# An Antibody Fv Against the BtuB Plug Domain

The starting design was an antibody Fv with no confidently predicted position on its target, the plug domain of the vitamin B12 transporter BtuB from Vibrio cholerae serotype O1. All structures and binding effects described here were computed, and none is an experimental finding.

Target: KASSTLADVEIITRQDIEQTQAKTLPELLRRLTGVQITQNGGRGQLASLFVRGTSSDQVLVLVDGIRFARAAKGAVDFNQIPLTYVDRIEYVRGARASLYGSEAIGGVINIITK

Starting design: VH: QVQLVQSGAEVKKPGASVKVSCKASGYSIAEHNMNWVRQAPGQGLEWMGWINTSLDLTDYAQKVQGRVTMTADTSTSTAYMDLRSLRSDDTAVYYCARLVIEYYRAAMDVWGQGTTVTVSS VL: DIVMTQTPLSLSVTPGQPASISCKSSQSLLTSDGTNFLYWYLQKPGQPPQLLIYEASNRFSGVPDRFSGSGSGTDFTLKISRVEAEDVGIYYCMQLTQRPYTFGQGTKVEIK

Modelled complex:
Amino acid sequence: KASSTLADVEIITRQDIEQTQAKTLPELLRRLTGVQITQNGGRGQLASLFVRGTSSDQVLVLVDGIRFARAAKGAVDFNQIPLTYVDRIEYVRGARASLYGSEAIGGVINIITK
Amino acid sequence: QVQLVQSGAEVKKPGASVKVSCKASGYSIAEHNMNWVRQAPGQGLEWMGWINTSLDLTDYAQKVQGRVTMTADTSTSTAYMDLRSLRSDDTAVYYCARLVIEYYRAAMDVWGQGTTVTVSS
Amino acid sequence: DIVMTQTPLSLSVTPGQPASISCKSSQSLLTSDGTNFLYWYLQKPGQPPQLLIYEASNRFSGVPDRFSGSGSGTDFTLKISRVEAEDVGIYYCMQLTQRPYTFGQGTKVEIK
């Protein structure tokens, strides 16, 4: 069915972003179910994303459908994406995420820009 | 609108190689997996594999593992399927097909027109 | 590999009458989120396959409402409520639940 009630999908809309006090992508992404964010290294926006029961390199991060580059141990440099440029966040888990391959066991976070 | 346009028909001898191209327009080929499916004359459809350019990943059907290489060039928006050591039973129409993966749907929604490869001595 | 079995393999239909095609998979296509990764395609003579139904029951954009899909798990059905001349071709089911992605043998639909 084409229902918006897919169990393993979370969407953070532009309206949701504006209603939060989050100022950075890591702050926003911490709101996703089961997602944990840790800071890595000396750069303030290098972050490792974890989902319960997975390693940090098992959550795939995309920008407009294209793989976002990772630093060591799966850290992501969010300096390249100001929160003001983000239209929405799509977080997909389970069977839909597995279509991307084994590196997406923890899910796929797709950052959609304006 | 999304379109996949494939290279023209090929006639090859056993033992040769063929490289089929699939040019995409209307989207970035980095966004979705490109699949290759073939159909022998009068036969059904057989999946050969896919490439995910964004992840630098390929997965090939076991039947063609070791003989096939799938690549993509995002600057020209073109995917390629290279099949080596051709045999007469590789004679088929070869299709590229986009696998769209979105939060609300997943589907092989757009197919190329097909490329006929004939392998004969 | 998931084996996809279609019945019948050939179907001859009077125009305006219904048609029904069965697809059975050797393993469940139902995922943990309640989605069946089962797809229906029509291949008209001389053309590539075109998508009719995605995820078991959803009509793809532009597909007439006389086409409907149903089923879950291992048993799926494509129905055409009133077969028209442009519906002639070979119908395939396909699964995306597990690589290698596999197709049924095809069902040839003809007008009698």
């Amino acid at each position: 069915k084409a229902s918006s009630t897919l169990a393993d999908v979370e969407i953070i809309t532009r309206q949701d972003i504006e209603q939060t006090q989050a100022k950075t992508l890591p702050e926003l992404l911490r709101r996703l179910t089961g997602v944990q964010i840790t800071q890595n290294g000396g750069r303030g926006q290098l972050a490792s994303l974890f989902v319960r029961g997975t390693s940090s390199d098992q959550v795939l991060v995309l920008v407009d459908g294209i793989r976002f580059a990772r630093a060591a141990k799966g850290a992501v440099d969010f300096n390249q994406i100001p929160l003001t440029y983000v239209d929405r966040i799509e977080y997909v888990r389970g069977a839909r995420a597995s279509l991307y391959g084994s590196e997406a066991i923890g899910g796929v976070i797709n950052i959609i820009t304006k | 609108q999304v379109q996949l346009v494939q290279s023209g028909a090929e006639v090859k001898k056993p033992g040769a190689s063929v490289k089929v191209s699939c040019k995409a327009s209307g989207y970035s080929i980095a966004e979705h997996n490109m699949n290759w499916v073939r159909q022998a004359p009068g036969q059904g459809l057989e999946w050969m594999g896919w490439i995910n350019t964004s992840l630098d990943l390929t997965d090939y059907a076991q039947k063609v593992q070791g003989r096939v290489t799938m690549t993509a060039d995002t600057s020209t928006s073109t995917a390629y399927m290279d099949l080596r050591s051709l045999r007469s039973d590789d004679t088929a129409v070869y299709y590229c097909a986009r696998l769209v993966i979105e939060y609300y749907r997943a589907a092989m929604d757009v197919w190329g027109q097909g490329t006929t490869v004939t392998v004969s001595s | 590999d998931i084996v996809m079995t279609q019945t019948p393999l050939s179907l001859s239909v009077t125009p305006g009458q219904p048609a029904s095609i069965s697809c059975k998979s050797s393993q469940s296509l139902l995922t943990s989120d309640g989605t069946n990764f089962l797809y229906w395609y029509l291949q008209k003579p001389g053309q590539p396959p075109q998508l009719l139904i995605y995820e078991a029951s959803n009509r793809f954009s532009g597909v007439p409402d006389r086409f409907s899909g149903s089923g879950s798990g291992t048993d799926f059905t494509l129905k055409i409520s009133r077969v028209e001349a442009e519906d002639v071709g070979i119908y395939y089911c396909m699964q995306l639940t597990q690589r290698p992605y596999t197709f049924g043998q095809g069902t040839k639909v003809e007008i009698k």

Numbering runs sequentially along each chain, and residues without a heavy-chain or light-chain label belong to the target. Each step mutated the parent, the best design up to that point.

## 1. Heavy-chain L55A, light-chain T31F and E55W

When these mutations entered the binder, predicted affinity fell. They shortened a leucine in CDR-H2 and put aromatic rings into CDR-L1 and CDR-L2. Neither design could be placed reliably, so contacts offered no explanation. The starting design remained the parent.

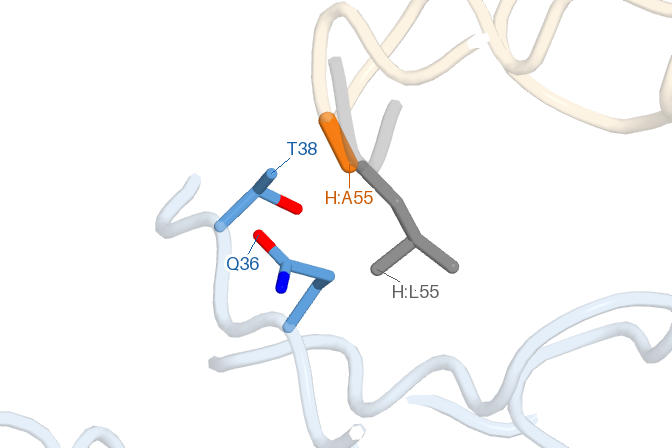
Heavy-chain L55A is shown near Q36 and T38, with the parent overlaid on the new pose (old side chain gray, new orange, target blue). These views use one predicted model apiece and draw its polar contacts as dashes; the text follows the consensus of the predictions, so the two can differ.

## 2. Heavy-chain L57R

Next to the parent, this variant was predicted to bind better. The Fv now took a defined position, with the new CDR-H2 arginine packed against E103 in a salt bridge. Replacing a hydrocarbon with a polar partner for this helical glutamate probably helped anchor the loop. The mutation was kept.

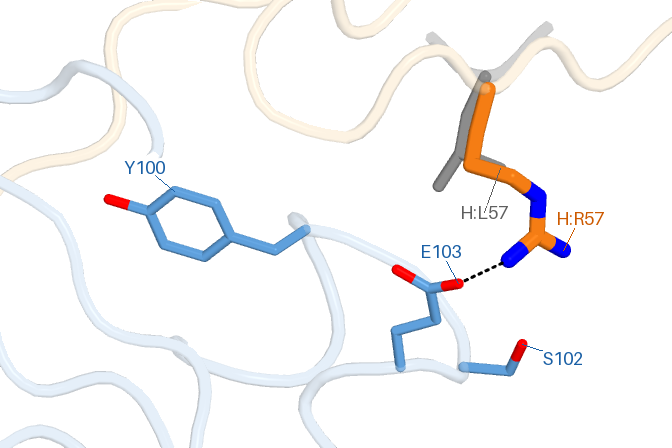
Heavy-chain L57R is shown with Y100, S102 and E103.

## 3. Heavy-chain D56E and R105E

The binder with this pair was expected to bind less avidly than the parent. Heavy-chain D56 had made no lasting contact, and heavy-chain R105 had only grazed R96. Reversing the charge beside that arginine might have seemed attractive, yet the pose became uncertain, for reasons the contacts did not reveal. Both mutations were dropped.

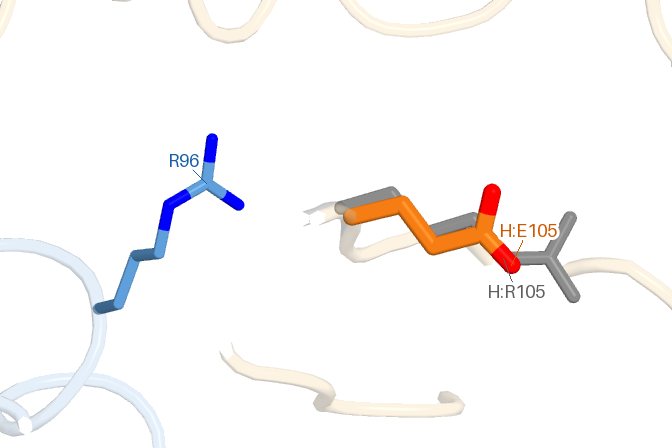
Heavy-chain R105E is shown with R96.

## 4. Heavy-chain L55I

With this mutation, modelled binding was essentially unaffected. The leucine had rested against L60 and Y100 and made a backbone hydrogen bond to R67; isoleucine rested against L60, R67 and E103. Gains elsewhere, including heavy-chain W50 against Y100, may have offset losses such as the salt bridge from light-chain D33 to R96. The parent was retained.

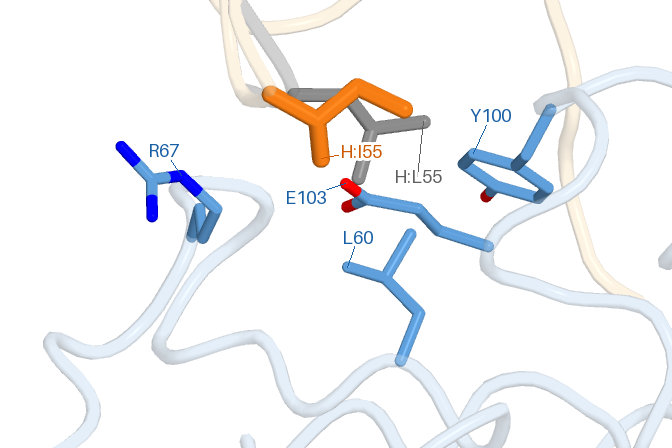
Heavy-chain L55I is shown with L60, R67, Y100 and E103.

## 5. Heavy-chain N52Y and R57Y

Taken together, these mutations appeared binding-neutral in the prediction. Heavy-chain Y52 lay against Y100, which the asparagine had only brushed, while heavy-chain Y57 met G101 and gave up the E103 salt bridge. New aromatic packing may have compensated for the lost ion pair. Neither tyrosine was carried forward.

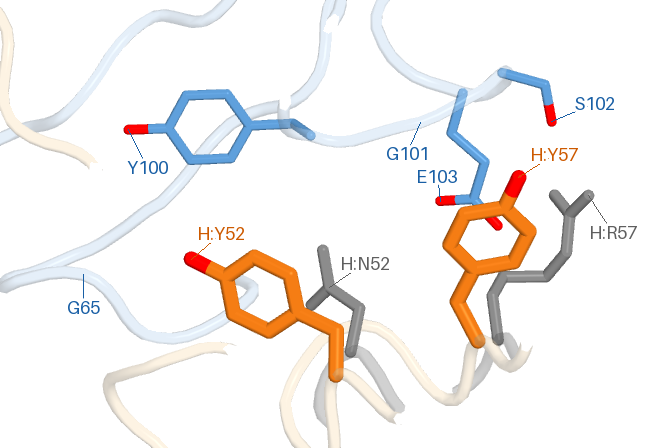
Heavy-chain R57Y and N52Y are shown with G65, Y100, G101, S102 and E103.

## 6. Heavy-chain E31Q and R57D

When this pair was introduced, predicted affinity rose. In CDR-H1, the glutamate had skimmed D64, G65 and I66; glutamine hydrogen-bonded to the D64 backbone and packed against I66. Removing a negative charge near D64 plausibly allowed the closer approach.

The aspartate exchanged the E103 salt bridge for a hydrogen bond to the S102 backbone, suggesting that heavy-chain position 57 needed polar character more than a particular charge. Both mutations were kept, though their contributions could not be separated.

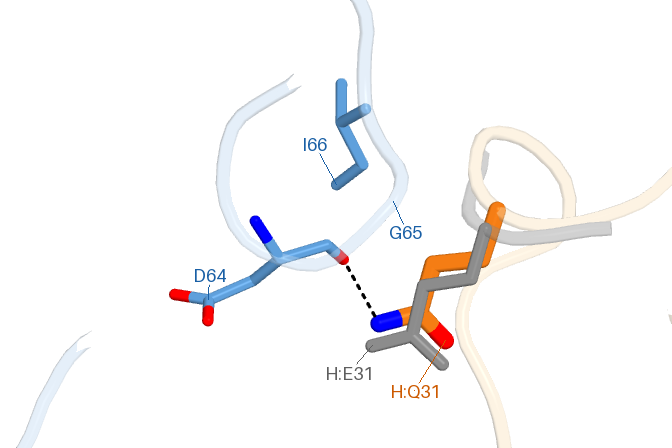
Heavy-chain E31Q is shown with D64, G65 and I66.

## 7. Heavy-chain L55I

Next to the new parent, the isoleucine variant was predicted to bind worse. It preserved packing against L60 and R67, and CDR-H2 gained hydrogen bonds. In CDR-H3, however, heavy-chain I101 and Y103 lost their backbone bonds to Y100 and R96, respectively. Branching nearer the backbone may have shifted the Fv, making a previously neutral exchange costly in this background. Leucine stayed.

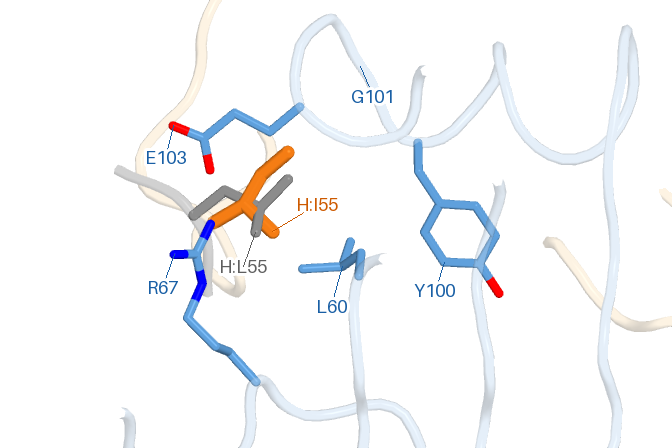
Heavy-chain L55I is shown with L60, R67, Y100, G101 and E103.

## 8. Heavy-chain Q31S, S54F and D57L

This binder was expected to bind far less avidly than the parent. The replaced residues had hydrogen-bonded to the backbones of D64, R67 and S102, respectively, and the variant had no dependable pose. Phenylalanine and leucine side chains cannot make such bonds, and serine may have been too short. The set was discarded, with no single cause isolated.

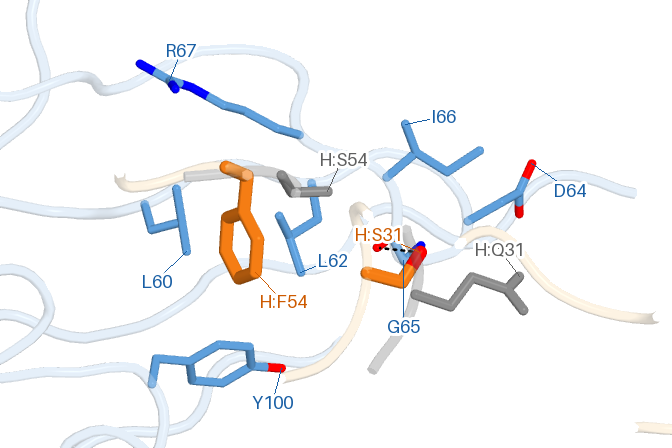
Heavy-chain S54F and Q31S are shown with target residues including D64, I66 and R67.

## 9. Heavy-chain N52G and light-chain L96W

With these mutations, predicted binding suffered. Glycine lost the asparagine's hydrogen bond to the Y100 backbone, while tryptophan, despite its bulk, touched L99 as lightly as leucine had. Heavy-chain L55 also came away from L60 and R67, perhaps because glycine loosened CDR-H2. The parent stood.

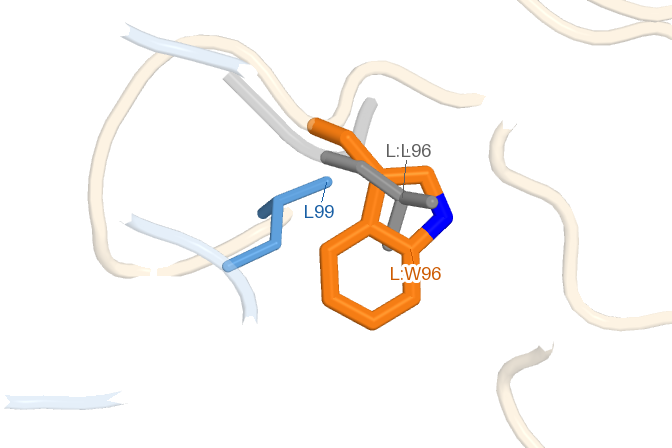
Light-chain L96W is shown with L99.

## 10. Heavy-chain A30W and light-chain Y101M

Taken as a pair, these mutations appeared to disfavor modelled binding. Tryptophan packed against I66 as alanine had, but neighboring heavy-chain Q31 lost its hold on D64 and I66, possibly through crowding. Methionine gave up the tyrosine's faint contact with L99. Neither was kept.

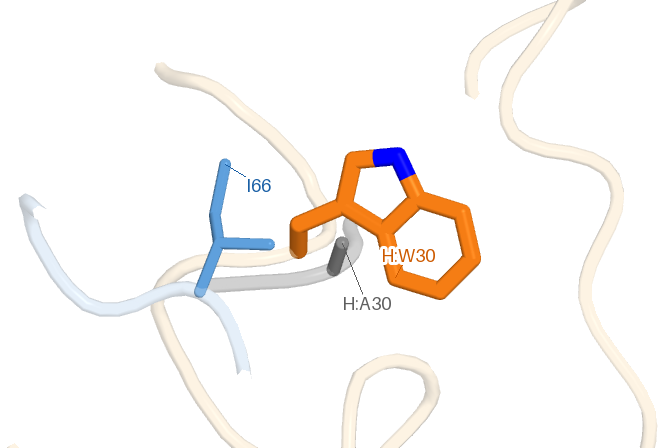
Heavy-chain A30W is shown with I66.

## 11. Heavy-chain Q31L and light-chain E55A

When these mutations were made, predicted affinity fell sharply. They removed the amide that had bonded to the D64 backbone and the carboxylate that had paired with R96, and the Fv could no longer be placed with confidence. Either loss of polar chemistry could have been responsible. Both mutations were rejected.

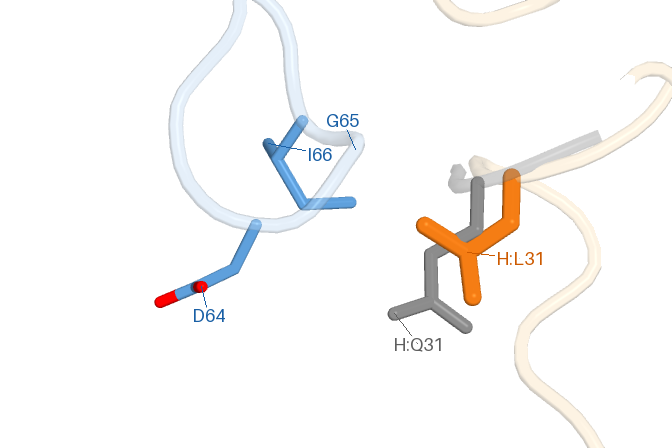
Heavy-chain Q31L is shown with D64, G65 and I66.

## 12. Heavy-chain L55N

Compared with the parent, this variant was predicted to bind far worse. Leucine had packed against L60 and R67, whereas asparagine, similar in size but polar, left no well-defined pose. As the only change, it pointed to a need for hydrophobic packing here. Leucine was retained.

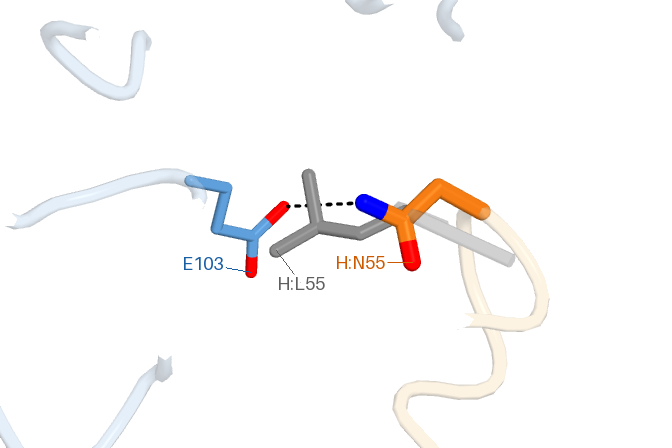
Heavy-chain L55N is shown near E103, with the parent overlaid on the new pose.

## 13. Heavy-chain Q31N, I101W and A106L

The binder with this trio was expected to bind much less avidly than the parent. Heavy-chain I101 had fitted against L99 and Y100, and heavy-chain A106 had grazed R96 and L99; afterward the pose was unresolved. Larger residues may have crowded that helix, or the shorter amide may have missed D64. None was adopted.

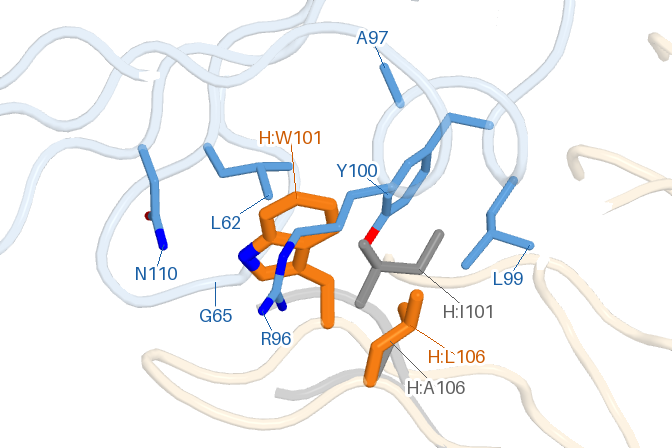
Heavy-chain I101W and A106L are shown near target residues including R96, L99 and Y100, with the parent overlaid on the new pose.

## 14. Heavy-chain E102R and Y104G, light-chain T35S

With these mutations, predicted binding improved greatly. Heavy-chain Y104 had only brushed L6 and R96, whereas glycine made a backbone hydrogen bond to R96. Heavy-chain E102R traded a glancing contact with R96 for one with E90, and light-chain S35 preserved the threonine's hydrogen bond to R96.

Heavy-chain Y103 shifted from packing against V9 and E90 to packing against R88, with a backbone bond to E90, while heavy-chain I101 lost its backbone bond to Y100. Glycine's flexibility may have let CDR-H3 settle differently, although no mutation was tested alone. All three were kept.

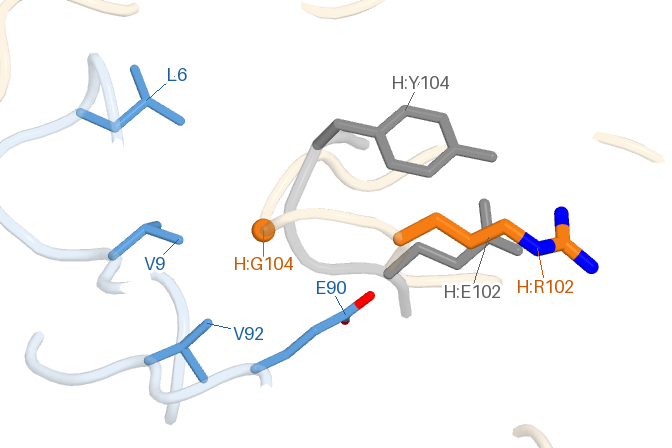
Heavy-chain Y104G and E102R are shown with L6, V9, E90 and V92.

## What the target asked of a binder

The best design carried heavy-chain E31Q, L57D, E102R and Y104G with light-chain T35S. It was predicted to bind far better than the starting design, through an interface modelled with moderate confidence.

Final design: VH: QVQLVQSGAEVKKPGASVKVSCKASGYSIAQHNMNWVRQAPGQGLEWMGWINTSLDDTDYAQKVQGRVTMTADTSTSTAYMDLRSLRSDDTAVYYCARLVIRYGRAAMDVWGQGTTVTVSS VL: DIVMTQTPLSLSVTPGQPASISCKSSQSLLTSDGSNFLYWYLQKPGQPPQLLIYEASNRFSGVPDRFSGSGSGTDFTLKISRVEAEDVGIYYCMQLTQRPYTFGQGTKVEIK

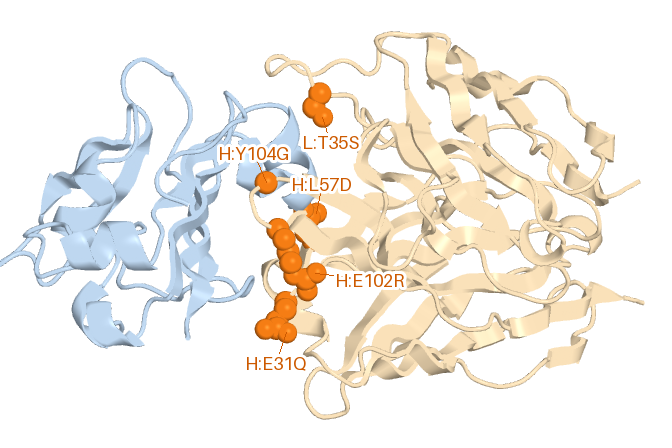
The final complex is shown with the target pale blue, the binder pale orange and side chains that differ from the start as orange spheres.

The predictions favored hydrophobic packing bordered by hydrogen bonds to the target's backbone. Leucine suited heavy-chain position 55, against L60 and R67. Heavy-chain W50 and I101 and light-chain F37 covered the helical surface around L99 and Y100, while heavy-chain Y103 reached I11 and R88.

Beside I66, the preferred pair was a small heavy-chain A30 and a neutral, polar heavy-chain Q31. Heavy-chain S54 and D57 supplied hydrogen bonds to R67 and S102. R96 was met by acidic light-chain D33 and E55, the hydroxyl of light-chain S35 and the backbone of heavy-chain G104.

The predictions argued most directly against polar asparagine at heavy-chain position 55, where even isoleucine was neutral at best. Combined mutations suggested, less certainly, avoiding tryptophan at heavy-chain positions 30 and 101, and nonpolar side chains at heavy-chain positions 31, 54 and 57 or light-chain position 55.